Researcher: The target is an ASCH domain-containing protein from Mycobacteriales: MATVTLERAAVMSIHPQYASAIMQGKKTIEFRKRRLASDISTVWVYATAPIKRIVGSFTIKSTVELTPEAMWKEYGTSGCIDEDAFFAYYQSGQTAIGLLVEEFAPLDRPVLLGEILPSGVPPQSFAYVDNYQWPAAVV

The starting binder is a nanobody: DVQLVESGGGVVQPGGSLRLSCVASGYTFSIGGMGWYRQAPGKEREKVAHIYSSGRILYADSAKGRFTISRDESKNTVYLQMNSLRPEDTAAYYCRAIDVRIMDSYWGQGTLVTVSS

Computed backbone of the complex, before any changes:
């Protein structure tokens, strides 16, 4: 009898302007250089300075892999990023990875990174964590 | 200062309907999204529905097909139309507004919904 018992999530460092756009429902695709492991469906958003907190999570609808040019043509408007910035992110010949955002779930209260990653060090790209309960909302 | 004031709660029989309202002052939909949460006695607070500043809408599974969230930007108000109410919908209902400038939330004081025969 096989049991699927492991559930993981990724933690990503995202600049506040892009995290804001995700939270507003304007940014529906997150552009990356590398795929996440196939078992990852949830991404915890660490908003970088000056916020420096995990603010919530988003679920991945699907992952697309295209050239940067094709990705921009198909999904550029959904990424909430200037064209100059998008193409500066990718080098010549590099594949673009797009994580389509299904739902953003804000935490009741933002938390410090060390509550999720013991090191407290923001990941350079992403880090995997076990999917745990978040602190209860304060009313 | 942002203030959220919920109204429209009450006592209703199973199968009935209620429309909740949340009036926001000091807030505009462009700085975040608004949603409804509920907390039944002895339970954790849970999301019911959310409307993003973009206009995208999400529902919890328990609300799909029975509840409708909407907003009126001119009145700075978010609504929750609740139809086909069941005893398990009995809870305090809270309005939440997201502020992306600080990446945190404002909460209303809640409005009580009781569904009983």
């Amino acid at each position: 009898m096989a049991t699927v018992t492991l559930e993981r999530a990724a933690v990503m460092s995202i600049h506040p302007q892009y995290a804001s756009a995700i939270m507003q429902g304007k940014k529906t695709i997150e552009f990356r250089k590398r795929r996440l492991a196939s078992d990852i469906s949830t991404v915890w958003v660490y908003a970088t300075a000056p916020i420096k907190r995990i603010v919530g999570s988003f679920t991945i609808k699907s992952t697309v892999e295209l050239t940067p040019e094709a990705m921009w043509k198909e999904y550029g408007t959904s990424g909430c990023i200037d064209e100059d910035a998008f193409f500066a992110y990718y080098q010549s010949g590099q594949t673009a990875i797009g994580l389509l955002v299904e739902e953003f779930a804000p935490l009741d209260r933002p938390v410090l990174l060390g509550e999720i990653l013991p090191s407290g060090v923001p990941p350079q790209s992403f880090a995997y964590v076990d999917n745990y309960q978040w602190p209860a909302a304060v009313v | 200062d942002v203030q959220l004031v919920e109204s429209g709660g009450g006592v209703v029989q199973p199968g009935g309907s209620l429309r909740l309202s949340c009036v926001a002052s000091g807030y505009t939909f462009s700085i975040g999204g608004m949603g409804w949460y509920r907390q039944a006695p002895g339970k954790e607070r849970e999301k019911v529905a959310h409307i993003y500043s973009s206009g995208r809408i999400l529902y919890a599974d328990s609300a799909k097909g029975r509840f409708t969230i909407s907003r009126d930007e001119s009145k700075n108000t978010v609504y929750l139309q609740m139809n086909s109410l069941r005893p398990e919908d009995t809870a305090a209902y809270y309005c939440r507004a997201i502020d992306v400038r600080i990446m945190d939330s404002y909460w209303g004081q809640g409005t009580l919904v009781t569904v009983s025969s």

Where do they meet?

Modeller: The site includes the target's helix around Ser20 to Gln24, the following loop, and a strand and loop from Glu102 to Pro110. The nanobody's CDR2 hydrogen bonds to target backbone, while its CDR3 lays Val100 and Met103 against the helix and Ile98 against target Pro106. All structures and binding outcomes here are computed, not measured.

Researcher: What does lysine in place of the nanobody's Ser54 do?

Modeller: Predicted affinity decreases sharply. This CDR2 serine sits against target Gly25 and hydrogen bonds to the backbone there and at Gln24. With lysine, no reliable binding arrangement emerges, perhaps because a long chain cannot fit so close to the loop. The starting design remains the current lead.

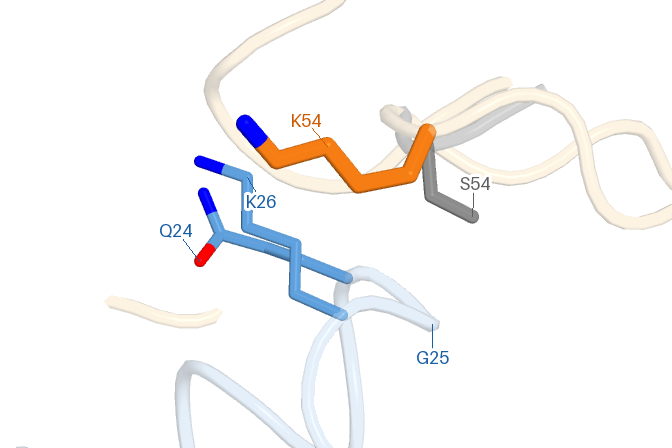
Lysine (orange) in place of Ser54 (gray), with target Gln24, Gly25 and Lys26 (blue), overlaid on the earlier pose. Throughout, dashed lines are the polar contacts of just the one model drawn; the text counts only contacts that most of the models share.

Researcher: And alanine in place of Leu58?

Modeller: That design is more likely to bind, by the model, and becomes the current lead. Either side chain at this CDR2 position touches target Glu103, and a salt bridge appears between framework Arg45 and target Asp108. Less hydrophobic bulk beside a charged residue may let the nanobody settle more comfortably.

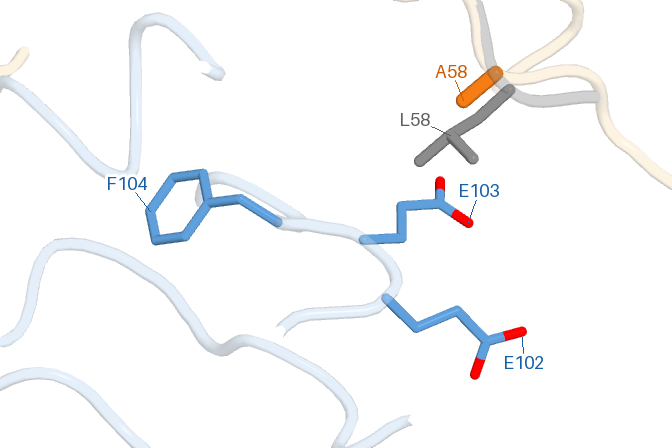
Alanine in place of Leu58, with target Glu102, Glu103 and Phe104.

Researcher: Keeping Ala58, what about valine in place of Tyr52?

Modeller: Binding becomes far less likely, by the model. The CDR2 tyrosine lies across target Met23, Gln24 and Gly25 and hydrogen bonds to the backbone of target Phe104. The valine design cannot be placed with confidence, plausibly because valine has neither the broad ring nor the hydroxyl.

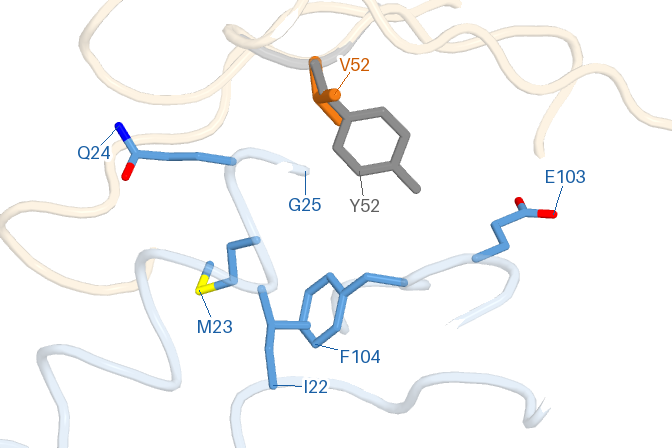
Valine in place of Tyr52, with target Ile22 to Gly25, Glu103 and Phe104.

Researcher: What about isoleucine in place of Tyr52 with glycine in place of Ile98?

Modeller: There is a large decrease in predicted affinity, and the docking is uncertain. The pair removes both the tyrosine ring and the CDR3 side chain resting on target Pro106, so the loss cannot be apportioned between them.

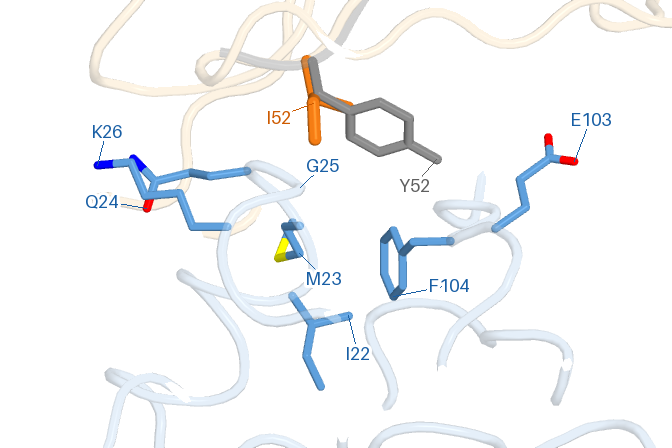
Isoleucine in place of Tyr52, overlaid on the earlier pose, with target Ile22 to Lys26, Glu103 and Phe104.

Researcher: And leucine in place of Ile98?

Modeller: Predicted affinity increases, so Leu98 joins Ala58 in the current lead. Leucine meets target Pro106 as isoleucine does, while the salt bridge from nanobody Arg45 to target Asp108 disappears. Those contacts don't explain the gain, though leucine's different branching may fit the proline ring better.

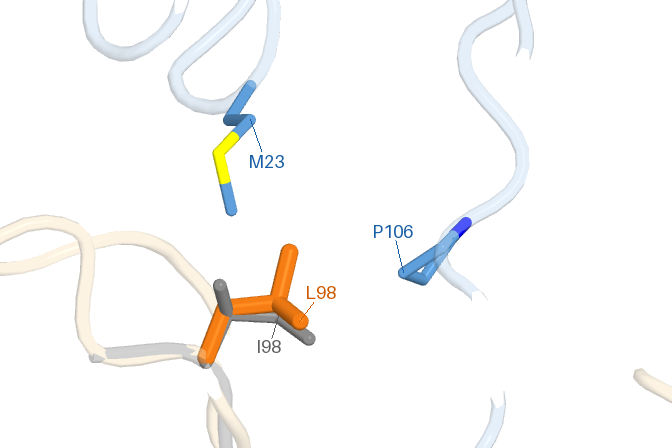
Leucine in place of Ile98, with target Met23 and Pro106.

Researcher: How does histidine in place of Ser53 fare alongside isoleucine in place of Arg96?

Modeller: By the model, this design is much less likely to bind. Ser53 in CDR2 hydrogen bonds to the backbone of target Gln24, while Arg96 in CDR3 rests on target Pro106 and bonds to the backbone of neighbouring Leu107. No dependable complex emerges after the change. Isoleucine's side chain cannot donate a hydrogen bond, but either mutation could be responsible.

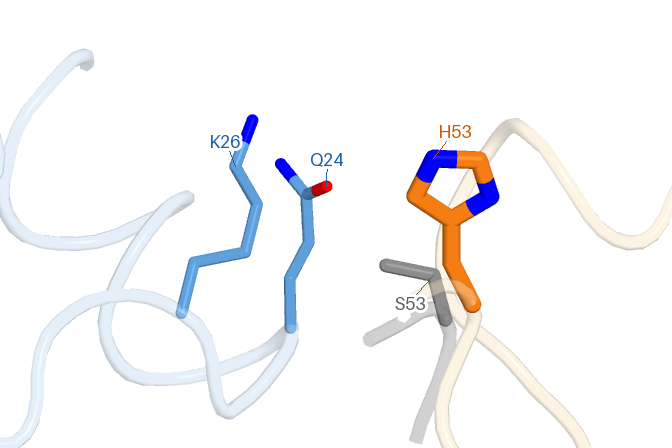
Histidine in place of Ser53, with target Gln24 and Lys26.

Researcher: What about serine in place of Phe29 with alanine in place of Ser54?

Modeller: Predicted affinity decreases. Position 29, in CDR1, makes no lasting target contact either way. Ala54 keeps the main-chain hydrogen bond with target Gln24 but loses the hydroxyl's bonds to target backbone. The nanobody's Ser30 and Ser53 also lose their bonds to that glutamine, although Leu98 now reaches target Met23.

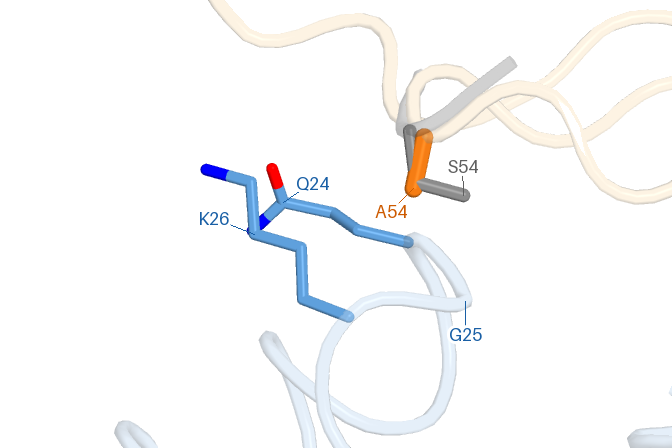
Alanine in place of Ser54 in the paired design, with target Gln24, Gly25 and Lys26.

Researcher: And alanine in place of Ser54 alone?

Modeller: It too is less likely to bind than the current lead, by the model. The hydroxyl's bonds to target Gln24 and Gly25 vanish again, and nanobody Arg56 leaves target Thr28, while Leu98 gains target Met23. This suggests the hydroxyl is useful in this setting.

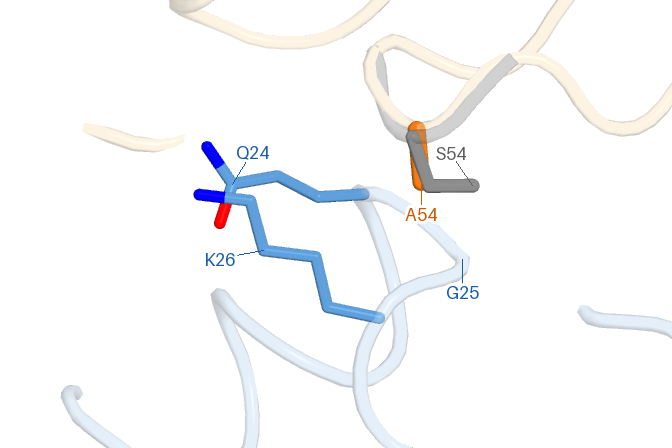
Alanine in place of Ser54, with target Gln24, Gly25 and Lys26.

Researcher: What does lysine in place of Ala58 do?

Modeller: Predicted affinity decreases greatly. Lysine retains the contact with target Glu103 and adds a hydrogen bond to the backbone of target Glu102, so the contacts don't account for it. Since alanine outperforms both leucine and lysine, small size may matter more here than complementary charge.

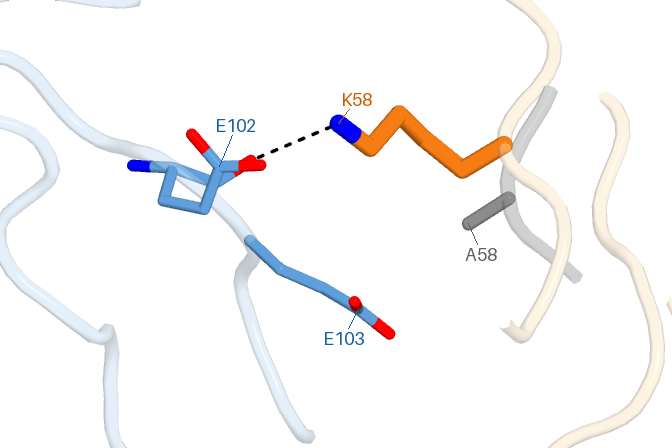
Lysine in place of Ala58, with target Glu102 and Glu103.

Researcher: And glutamate in place of Tyr52?

Modeller: The model makes binding far less likely. Glutamate touches only target Gln24, giving up Met23, Gly25 and the bond to Phe104. Elsewhere, nanobody Ser54 loses target Lys26, Arg56 loses target Thr28, and Leu98 trades target Pro106 for Met23. A charged, flexible chain seems a poor substitute for a ring spanning helix and strand.

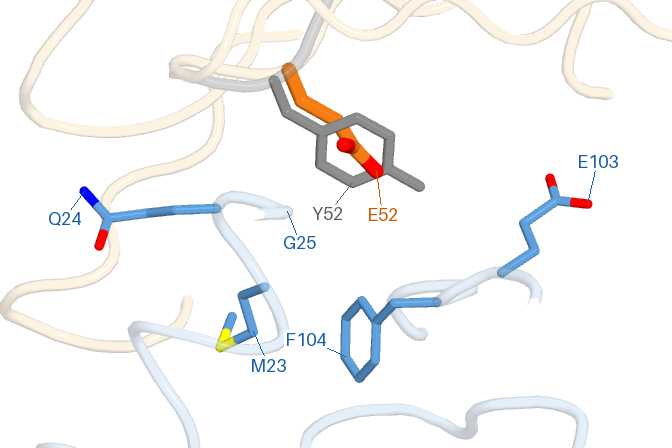
Glutamate in place of Tyr52, with target Met23 to Gly25, Glu103 and Phe104.

Researcher: How about valine in place of Leu98?

Modeller: That mutation decreases predicted affinity. Where leucine rests against target Pro106, valine only grazes it and target Met23. It is still hydrophobic, but probably too short to fill the gap.

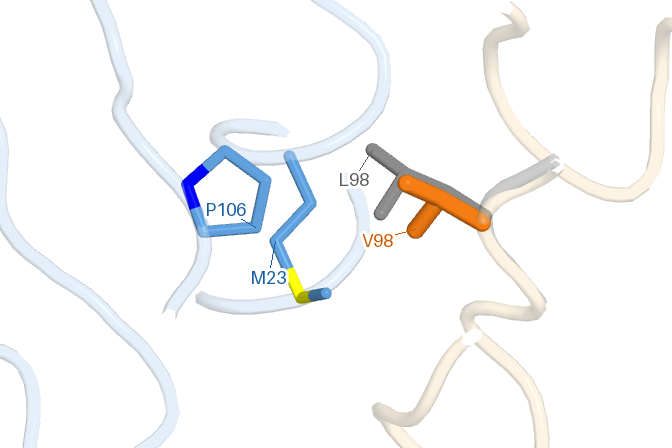
Valine in place of Leu98, with target Met23 and Pro106.

Researcher: And phenylalanine in place of the nanobody's Asp104?

Modeller: The design is much less likely to bind, by the model. The CDR3 aspartate sits against target Pro110, whereas phenylalanine finds no stable partner. A new salt bridge from nanobody Arg96 to target Asp108 does not compensate. A bulky nonpolar ring may be ill suited beside this charged loop.

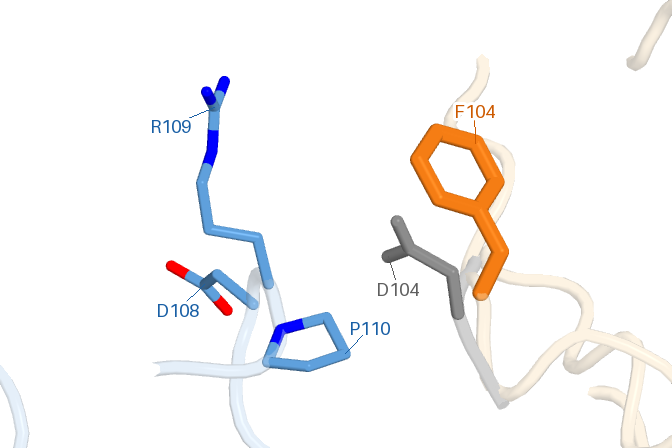
Phenylalanine in place of Asp104, with target Asp108, Arg109 and Pro110.

Researcher: What happens with glutamate in place of Arg56?

Modeller: Predicted affinity decreases steeply. This CDR2 arginine leans on target Thr28 and hydrogen bonds to the backbone of target Glu102. Glutamate leaves the binding position unresolved, possibly because it replaces a donor with a negative charge near an acidic strand.

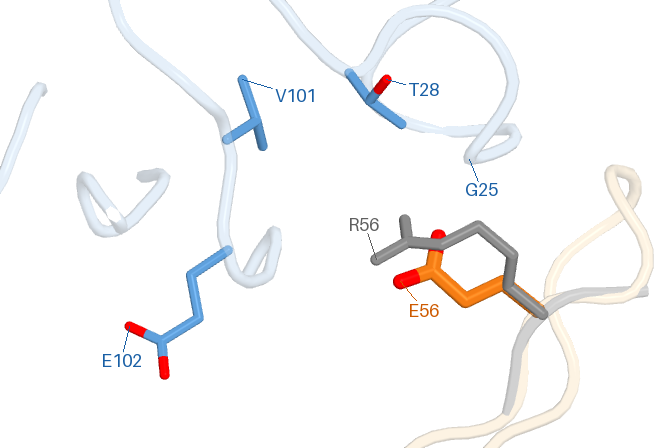
Glutamate in place of Arg56, overlaid on the earlier pose, with target Gly25, Thr28, Val101 and Glu102.

Researcher: What about serine in place of Phe29 with arginine in place of Ser53?

Modeller: Binding is more likely, by the model, and both mutations enter the current lead. Position 29 still has no consistent target contact. Arg53 loses serine's side-chain bond to target Gln24 but keeps the main-chain bond and packing there, and reaches target Lys26. Nanobody Arg56 gains target Gly25, and Leu98 gains target Met23 and Phe104, while Ser30 and Val100 lose hydrogen bonds to target Gln24 and Ser20, respectively. Broader packing may outweigh those losses, though neither mutation can be credited alone.

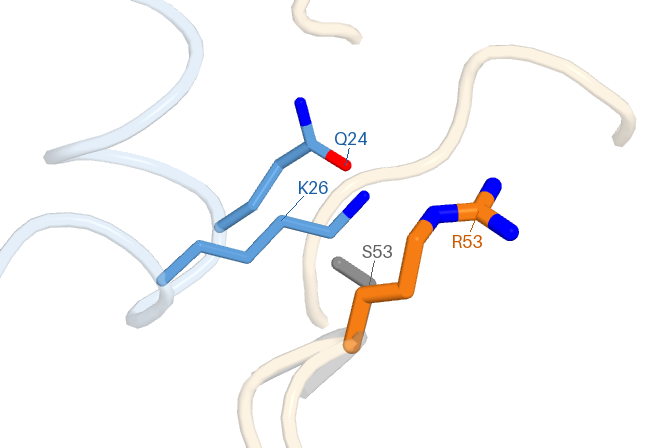
Arginine in place of Ser53, with target Gln24 and Lys26.

Researcher: And asparagine in place of Arg56 with glutamate in place of Asp104?

Modeller: Together they decrease predicted affinity. Asparagine bonds to the backbone of target Gly25 but lacks arginine's reach to target Thr28 and Glu102. Glutamate preserves the contact with target Pro110. Nanobody Arg96 gains a salt bridge to target Asp108, and Leu98 loses target Phe104. The shortening at 56 is a plausible cause, but it isn't isolated.

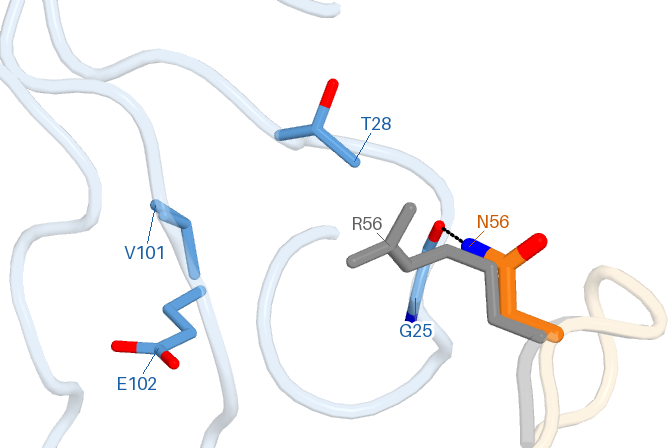
Asparagine in place of Arg56, with target Gly25, Thr28, Val101 and Glu102.

Researcher: What does alanine in place of Ser54 do in the current lead?

Modeller: Predicted affinity is essentially unchanged, and serine stays. Alanine loses the hydroxyl's bonds but keeps the main-chain bond to target Gln24 and contact with target Gly25 and Lys26. The packing gained in the design with Ser29 and Arg53 may make the hydroxyl dispensable, so a mutation's cost can depend on its background.

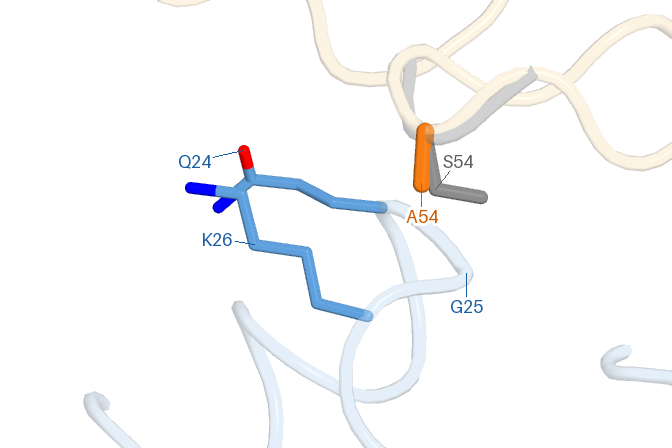
Alanine in place of Ser54, with target Gln24, Gly25 and Lys26.

Researcher: Which design is best overall?

Modeller: The one carrying Ser29, Arg53, Ala58 and Leu98. Its interface is confidently modelled, and its predicted affinity is far above the start's: DVQLVESGGGVVQPGGSLRLSCVASGYTSSIGGMGWYRQAPGKEREKVAHIYRSGRIAYADSAKGRFTISRDESKNTVYLQMNSLRPEDTAAYYCRALDVRIMDSYWGQGTLVTVSS

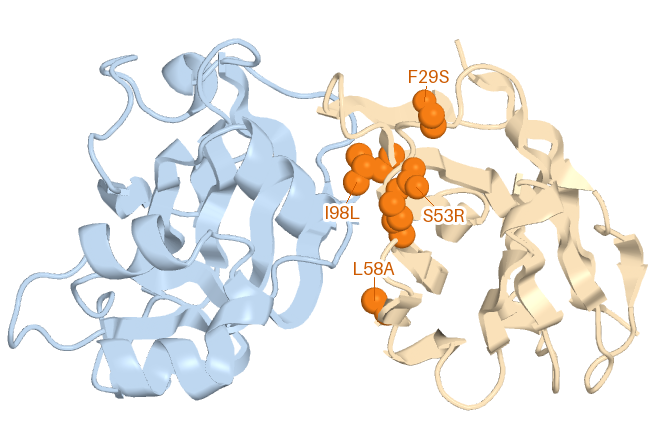
The whole final complex, with the target pale blue, the nanobody pale orange and side chains that differ from the start as orange spheres.

Researcher: So what does this target want from a binder?

Modeller: The predictions favor hydrogen bonds to its exposed backbone, backed by well-fitted hydrophobic packing. In CDR2, that means tyrosine at 52 spanning helix and strand, arginine at 56 reaching target Glu102, and small residues at 54 and 58. Arginine at 53 is favored together with serine at 29.

In CDR3, they favor leucine at 98 against target Met23, Phe104 and Pro106, and keeping Arg96 and Asp104 along the target's Pro106 to Pro110 stretch. The nanobody's Val100 and Met103 cover the helix, and its Arg45 and Lys47 pair with target Asp108 and Glu103, though no mutation tests those positions.

The predictions argue against lysine at binder positions 54 or 58, losing the ring at 52, reversing the charge at 56, shortening 98 or putting phenylalanine at 104.